The surface that the binder covers on this RloB-like protein from Bacteroidota is built from helices, neighbouring strands and a long loop, and it mixes hydrophobic side chains with polar and charged ones. The binder is a helical miniprotein of 73 residues. Every structure and outcome here reflects a computer prediction of the interface rather than an experiment.

Target sequence: MRTKRNTPKRKPRYAFIVEGECEFWYIQMLKRNERSLRVDLKPEIPQKKKLKDQFKKVIESSKEYDKVFWLLDFDVLIKESREVKKGAKTPIQSLKEYIQKISSKYDNVEVIINNPCIEFWILLHFERTGKFFNNCENAIKQLKKHLPDYEKTQKYYTKQNNDIYKKLKPHLDVAIGNSNRVNDFDFNNPENGTCQMHSIFETKSIKDGLEK

Starting binder: VTAEQAENSILSLYLNLLRRDRRFYPGRVVRPFFLAALAGRPPPRPSDGAAAQARYNRLRRLVRRALRRRRRR

Predicted starting complex, target first:
């Protein structure tokens, strides 16, 4: 049996497998602003974006990283599930199979659902709501009541000295509480606002490094 | 409740529990419950101790509630 008695303790490494650039930039800005983190955060957009290929990347990453967060926008899954031919397996059906495999074999993987999208998480920094938005565009319309200049651009998200994370940080504790109130996702009844992003910030290594 | 509705309820419970309260619902404890529920088998027996028994009782209630919710409108 191999011993680890004299092995230097390494910094944990967490992968964030994300579908879009907004999620990617958000995690980058989290890393940039939270300078006391004792965990290395690695956001990654898979080269191939079909759900099956995302799942493959998640499983590959589970073997390389201490923890993998898989961030999913549920409005995309609904839209794509409506577009498959009759009788074909939908992305939502595939996700259920992937969750079952994760539950049995990959205990360092966590699925994070945003319904409709990450902008609902951003909205929860300003509003306590469980409202169902049937697509991301409608969530963004509501978000603009609080952030009138909001854009889905690198310029807006990564602006020097005023990036998306820095803008949101004063409201983060509120957002975590609001997200927790809408944590529950129900495959039998998916027409509810859902946000599970608080789980990232309640993960011990991340929570311990957050600045107050 | 249909077999699909039951499966959906158990998968949803899995997603919801692992992020709500990690100290009380660690994955090593929750996963055997989840797998047993999907297979239609009895839940695993608790370890000794008041905390382990409380966790067992709460998980049992959550699984039962998730499977019964299909009766409501």
């Amino acid at each position: 049996m191999r011993t680890k008695r004299n092995t230097p303790k390494r910094k944990p490494r967490y992968a964030f497998i994300v579908e879009g650039e907004c999620e990617f930039w958000y995690i980058q800005m989290l890393k940039r602003n939270e300078r006391s983190l004792r965990v290395d955060l690695k956001p990654e957009i898979p080269q191939k974006k079909k759900l099956k290929d995302q799942f493959k990347k998640v499983i590959e990453s589970s073997k390389e990283y201490d923890k993998v967060f898989w961030l999913l926008d549920f409005d995309v899954l609904i839209k794509e599930s409506r577009e498959v031919k009759k009788g074909a397996k939908t992305p939502i059906q595939s996700l259920k199979e992937y969750i079952q495999k994760i539950s049995s074999k990959y205990d360092n993987v966590e699925v994070i659902i945003n319904n409709p999208c990450i902008e609902f998480w951003i909205l929860l920094h300003f509003e306590r709501t469980g409202k169902f938005f049937n697509n991301c565009e409608n969530a963004i319309k509501q978000l603009k009541k609080h952030l009138p200049d909001y854009e889905k651009t690198q310029k807006y998200y990564t602006k020097q000295n005023n990036d998306i994370y820095k803008k949101l940080k004063p409201h983060l504790d509120v957002a975590i509480g609001n997200s927790n109130r809408v944590n529950d996702f129900d495959f039998n009844n998916p027409e509810n606002g859902t946000c599970q992003m608080h789980s990232i910030f309640e993960t011990k290594s991340i929570k311990d490094g957050l600045e107050k | 409740v249909t077999a699909e509705q039951a499966e959906n309820s158990i998968l949803s419970l899995y997603l919801n529990l692992l992020r709500r309260d990690r100290r009380f619902y660690p994955g090593r404890v929750v996963r055997p419950f989840f797998l047993a529920a999907l297979a239609g088998r009895p839940p695993p027996r608790p370890s000794d101790g008041a905390a382990a028994q409380a966790r067992y009782n709460r998980l049992r209630r959550l699984v039962r509630r998730a499977l019964r919710r299909r009766r409501r409108r």

Each design makes one swap in the parent sequence, meaning the best binder so far, and is compared with it. A swap is carried forward only where stated.

We begin with R31E in the binder's third helix, where arginine hydrogen-bonds to the backbone of target S103 and rests against S103 and D107. The swap is predicted to be severely damaging, leaving no reliable binding arrangement. Glutamate cannot donate that hydrogen bond and is probably repelled by D107.

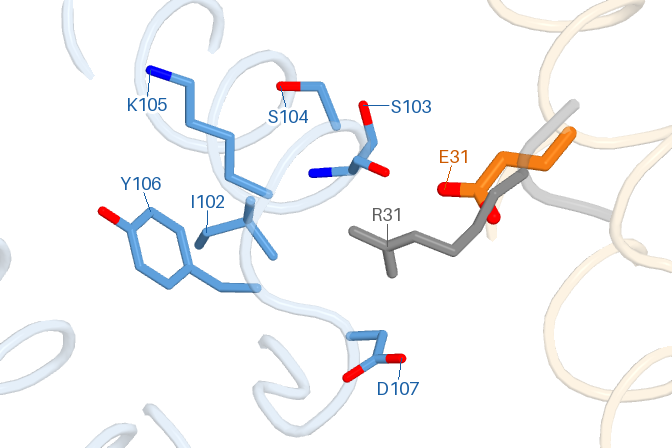
R31E beside target S103, S104 and D107, with the old side chain gray, the new one orange and target residues blue. Here and below, any dashes link polar atoms that lie close in one sampled model; the text follows the consensus of the predictions, so the two can differ.

R31L replaces the same arginine, next to target S103 and D107, with leucine. This is predicted to be tolerated, with no clear gain, so the parent sequence stays. Leucine leans on target S104, while binder R22 loses its bonds to target E110 and S199. Arginine thus seems dispensable at position 31, which points to the negative charge as glutamate's problem.

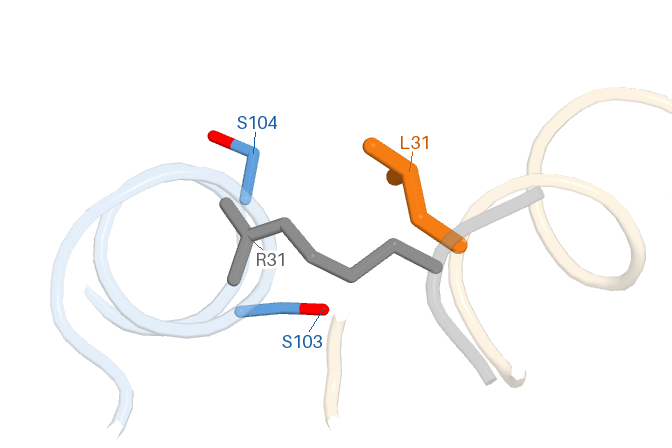
R31L with target S103 and S104.

Further along that helix, L38P changes a leucine lying against target Q100. The design is predicted to bind far worse and cannot be placed with confidence. Proline probably distorts the helix as well as removing the leucine contact.

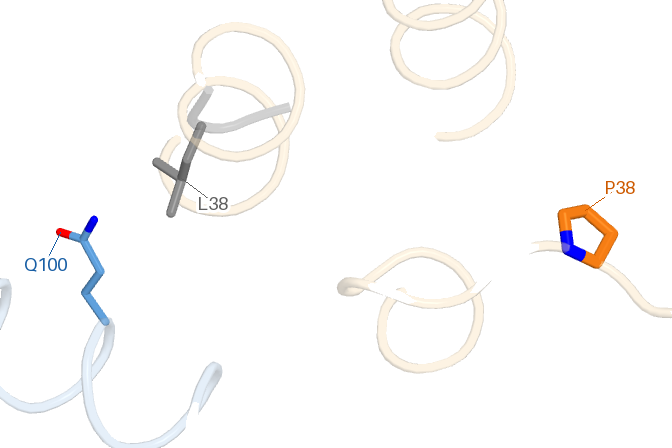
R38 is shown as L38P beside target Q100.

F34W enlarges a binder residue that has no consistent contact with the target. It is predicted to destabilize the complex greatly, and no dependable arrangement emerges. Contacts do not explain this, though the larger ring may upset the binder's own packing.

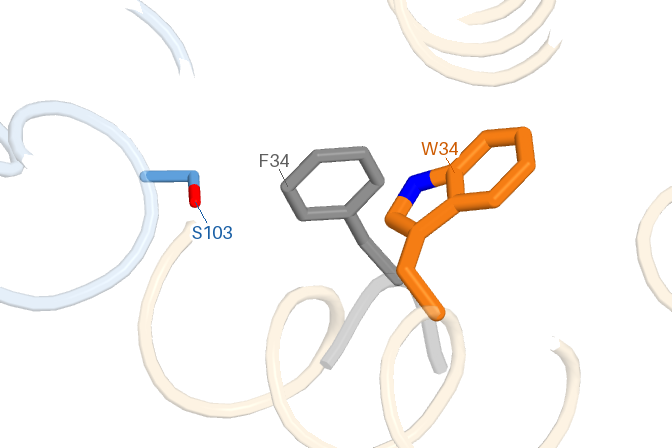
F34W near target S103.

In the first helix, S12L replaces a serine that hydrogen-bonds to the backbone of target F187. Much worse binding is predicted, with the binder's placement uncertain. Leucine has no hydroxyl and is probably too bulky to sit so close to the target loop.

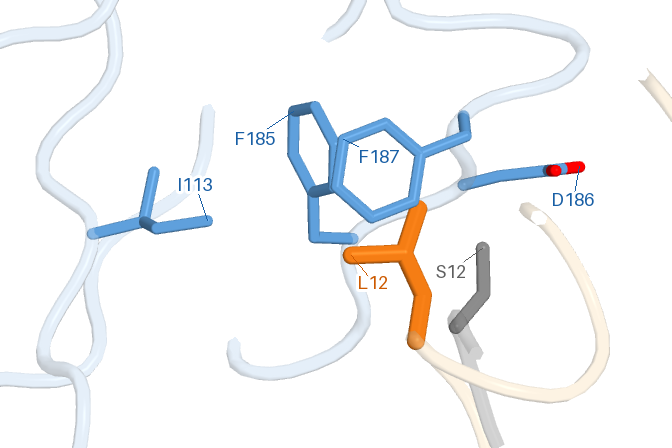
S12L with target I113, F185, D186 and F187.

E4W puts tryptophan in place of a glutamate that only grazes target K96. The swap is predicted to be damaging, and the binder has no well-defined position. So faint a contact explains little, although the negative charge may offer some attraction to the lysine.

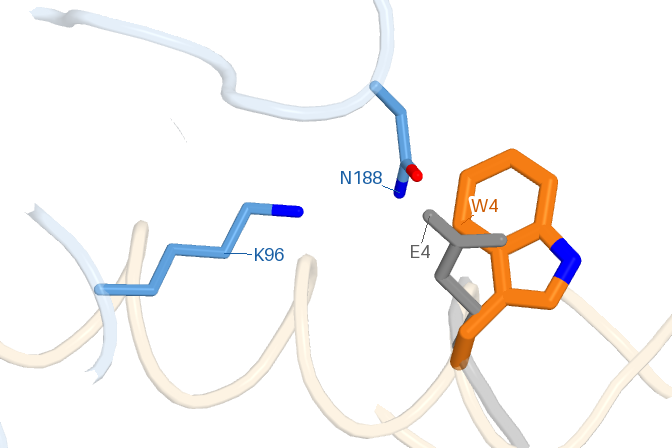
E4W with target K96 and N188.

Next is N16F. This binder asparagine touches target D184 and hydrogen-bonds to the backbone of F185, while its own backbone bonds to N183. The design is predicted to bind worse. Phenylalanine still meets D184, but both hydrogen bonds disappear, as does the contact of binder R19 with target N183. Packing alone apparently cannot replace polar pairing with this loop.

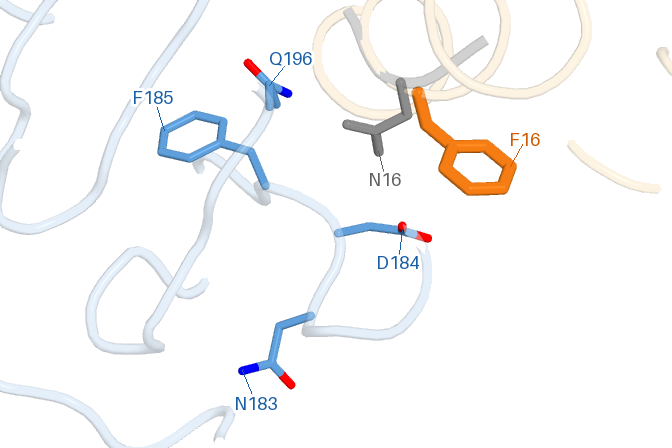
N16F among target N183, D184, F185 and Q196.

L38Q returns to the leucine beside target Q100. Glutamine is predicted to be highly damaging, and it yields no trustworthy model of the complex. Since glutamine suits helices, backbone distortion cannot readily explain both swaps at this position. The shared cause is more likely the loss of leucine's hydrophobic packing.

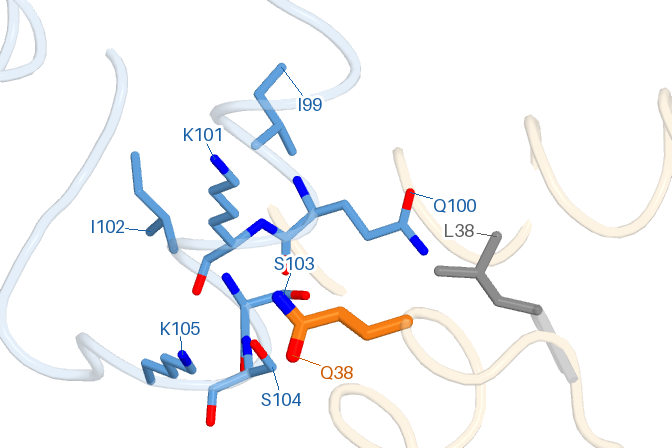
L38Q against the target stretch from I99 to K105.

In the fourth helix, R70L replaces an arginine that lies against target N188. The swap is predicted to be advantageous and enters the parent sequence. Leucine only brushes N188, but the binder shifts, and its G27 gains a backbone-to-backbone hydrogen bond with target S103. Binder N16 and R19 lose contacts with target N183, and binder R20 loses its salt bridge to D184. The benefit may come from this reseating, since leucine itself makes so little contact.

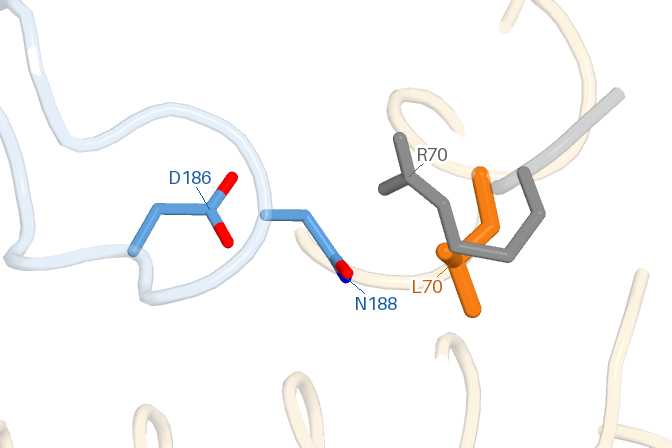
R70L with target D186 and N188.

On this new parent sequence, S12H changes the serine bonded to the backbone of target F187. The complex is predicted to be strongly destabilized, with no settled geometry. Histidine can form hydrogen bonds yet fares like leucine, suggesting that this position needs a small side chain.

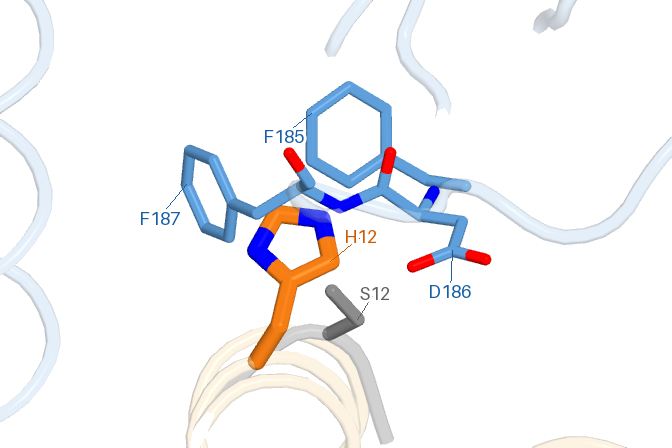
S12H beside target F185, D186 and F187.

N8M removes an asparagine that hydrogen-bonds to target K96 and N188 and nestles against F187 and N188. The design is predicted to bind much worse. Methionine contacts target I92, Q93, K96 and F187, and the binder moves. New polar contacts form elsewhere, but binder L11 leaves target Q100 and binder L15 leaves V111 and F185. The asparagine's hydrogen bonds probably hold the first helix where its leucines fit best.

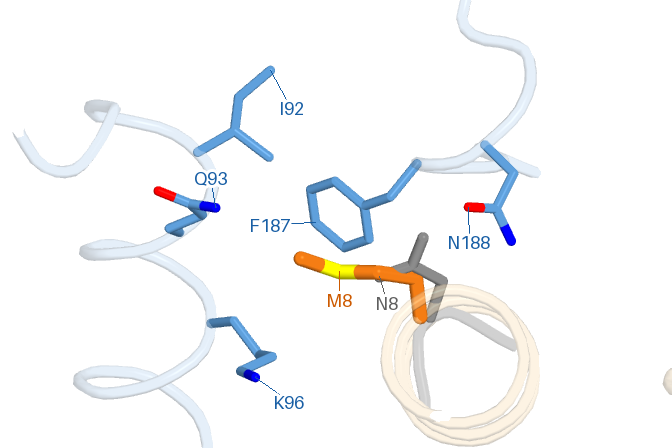
N8M with target I92, Q93, K96, F187 and N188.

L15A shortens the leucine that sits among target I99, V111, I113 and F185. Heavy damage is predicted, and no convincing complex forms in the model. Alanine's methyl group presumably leaves this hydrophobic patch unfilled.

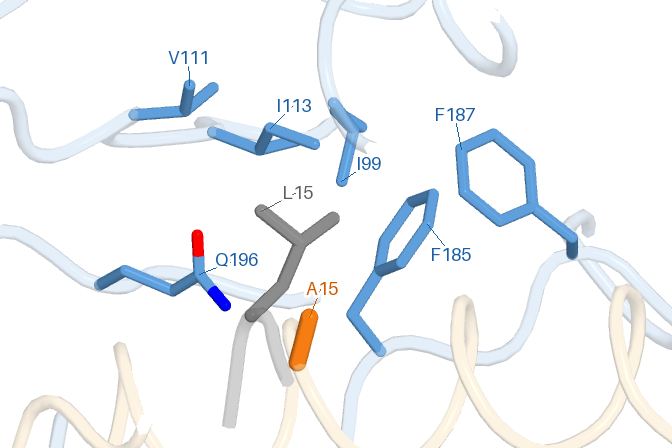
L15A facing target I99, V111, I113, F185 and F187.

In the second helix, R22F replaces an arginine that lies near the like-charged target K67. The swap is predicted to destabilize the complex sharply, leaving the binder's position unresolved. Removing a repulsion would not explain that. However, the arginine forms a salt bridge with target E110 in the starting binder, and that attraction may still matter.

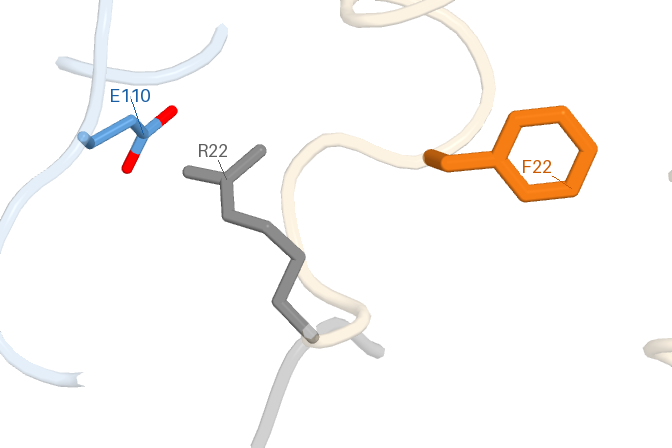
R22F near target E110.

R22V puts a small, branched side chain in place of the same arginine near target K67. This design too is predicted to bind far worse, without a reliable placement. Valine is a poor helix former, but the lost charge is what it shares with phenylalanine.

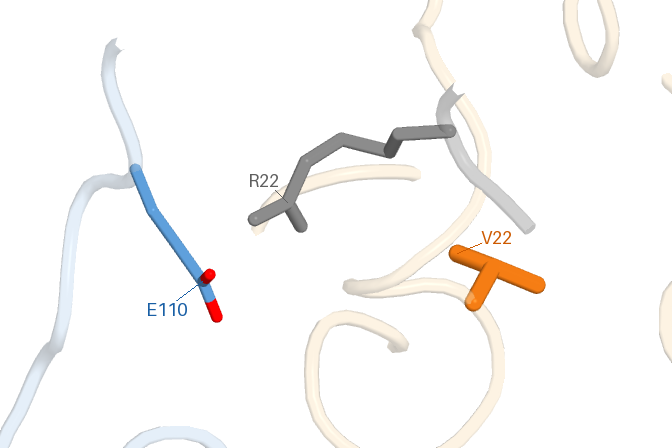
R22V near target E110.

With R22L, the arginine near target K67 becomes leucine. The swap is predicted to be very damaging, and again no clear arrangement results. Because leucine favors helices, the three hydrophobic swaps together suggest a need for arginine's charge or long polar reach.

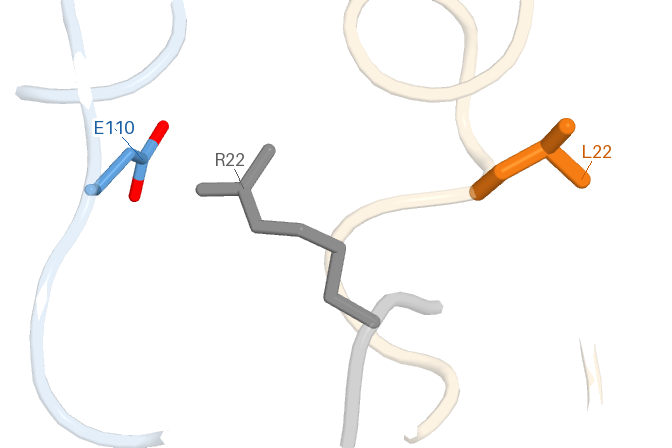
R22L near target E110.

S9N alters a binder serine that hydrogen-bonds to target N188. Binding is predicted to be much worse, with the geometry left in doubt. Asparagine is also polar, so its greater size or different bonding geometry is the likely difficulty.

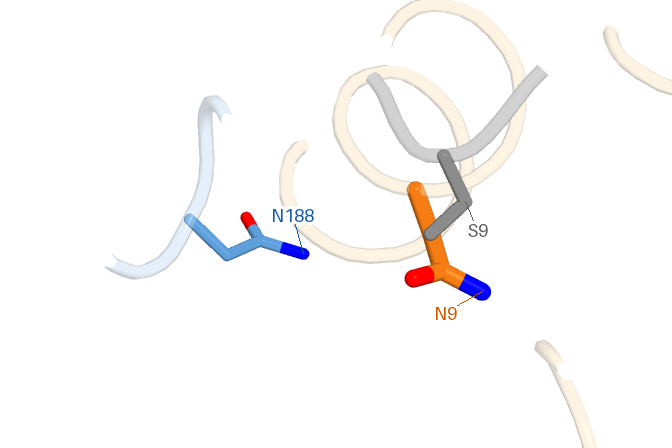
S9N beside target N188.

G27L adds a side chain in the third helix, where glycine meets target S103 through a hydrogen bond between backbones. The swap is predicted to stabilize the complex and joins R70L in the parent sequence. Leucine keeps a backbone hydrogen bond to S103 and packs against target I99, Q100 and S103. Binder R69 gains contact with target D186, while binder L11 loses Q100. Leucine probably covers helix surface that glycine leaves open, and it may also stiffen its own helix.

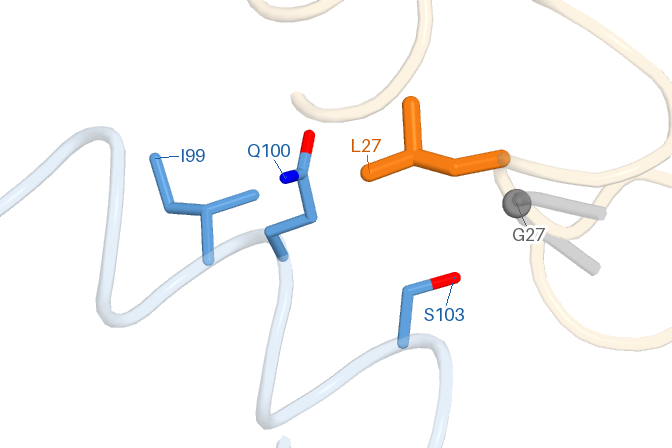
G27L with target I99, Q100 and S103.

Q5E puts a charge on a binder residue whose backbone hydrogen-bonds to target N188. The design is predicted to bind worse. Glutamate keeps that bond and rests against N188, and binder L11 regains target Q100. However, binder R22, L27 and R69 lose their packing with target E110, I99 and D186, respectively. These distant losses may outweigh the gains, though the local contacts do not show why they occur.

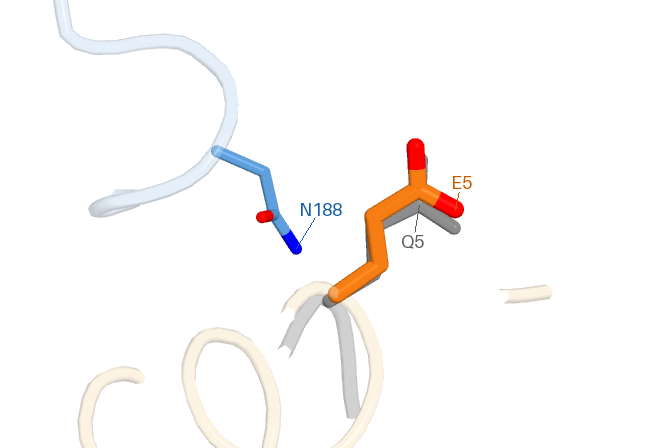
Q5E beside target N188.

The best design overall carries R70L and G27L. It is predicted to bind far better than the starting binder, and its interface is modelled with confidence.

Final binder: VTAEQAENSILSLYLNLLRRDRRFYPLRVVRPFFLAALAGRPPPRPSDGAAAQARYNRLRRLVRRALRRLRRR

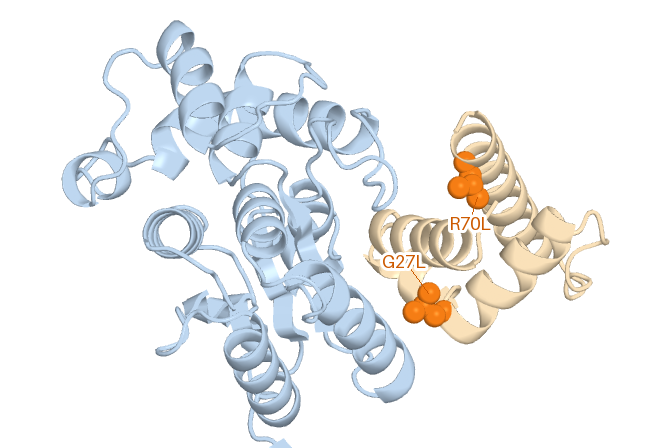
The whole final complex, with the target pale blue, the binder pale orange and the side chains from G27L and R70L as orange spheres.

For this target, the predictions favor a first helix that combines precise polar contacts with hydrophobic packing. Asparagines at binder positions 8 and 16 and small serines at 9 and 12 hydrogen-bond to the target loop from F185 to N188. Binder L15 fills the patch around target I99, V111 and F185, flanked by binder L11 and Y14. Elsewhere in the binder, the predictions favor leucine at 27 against the target helix, arginine at 22 near target E110, and leucine over arginine at 70. They also favor keeping binder E4, Q5, F34 and L38, even though these side chains make little direct contact in the final model.

The changes to avoid, by the same predictions, are larger side chains at binder positions 9, 12 and 34, hydrophobic replacements at 8, 16 and 22, a shortened side chain at 15, negative charge at 5 or 31, tryptophan at 4, and proline or glutamine at 38.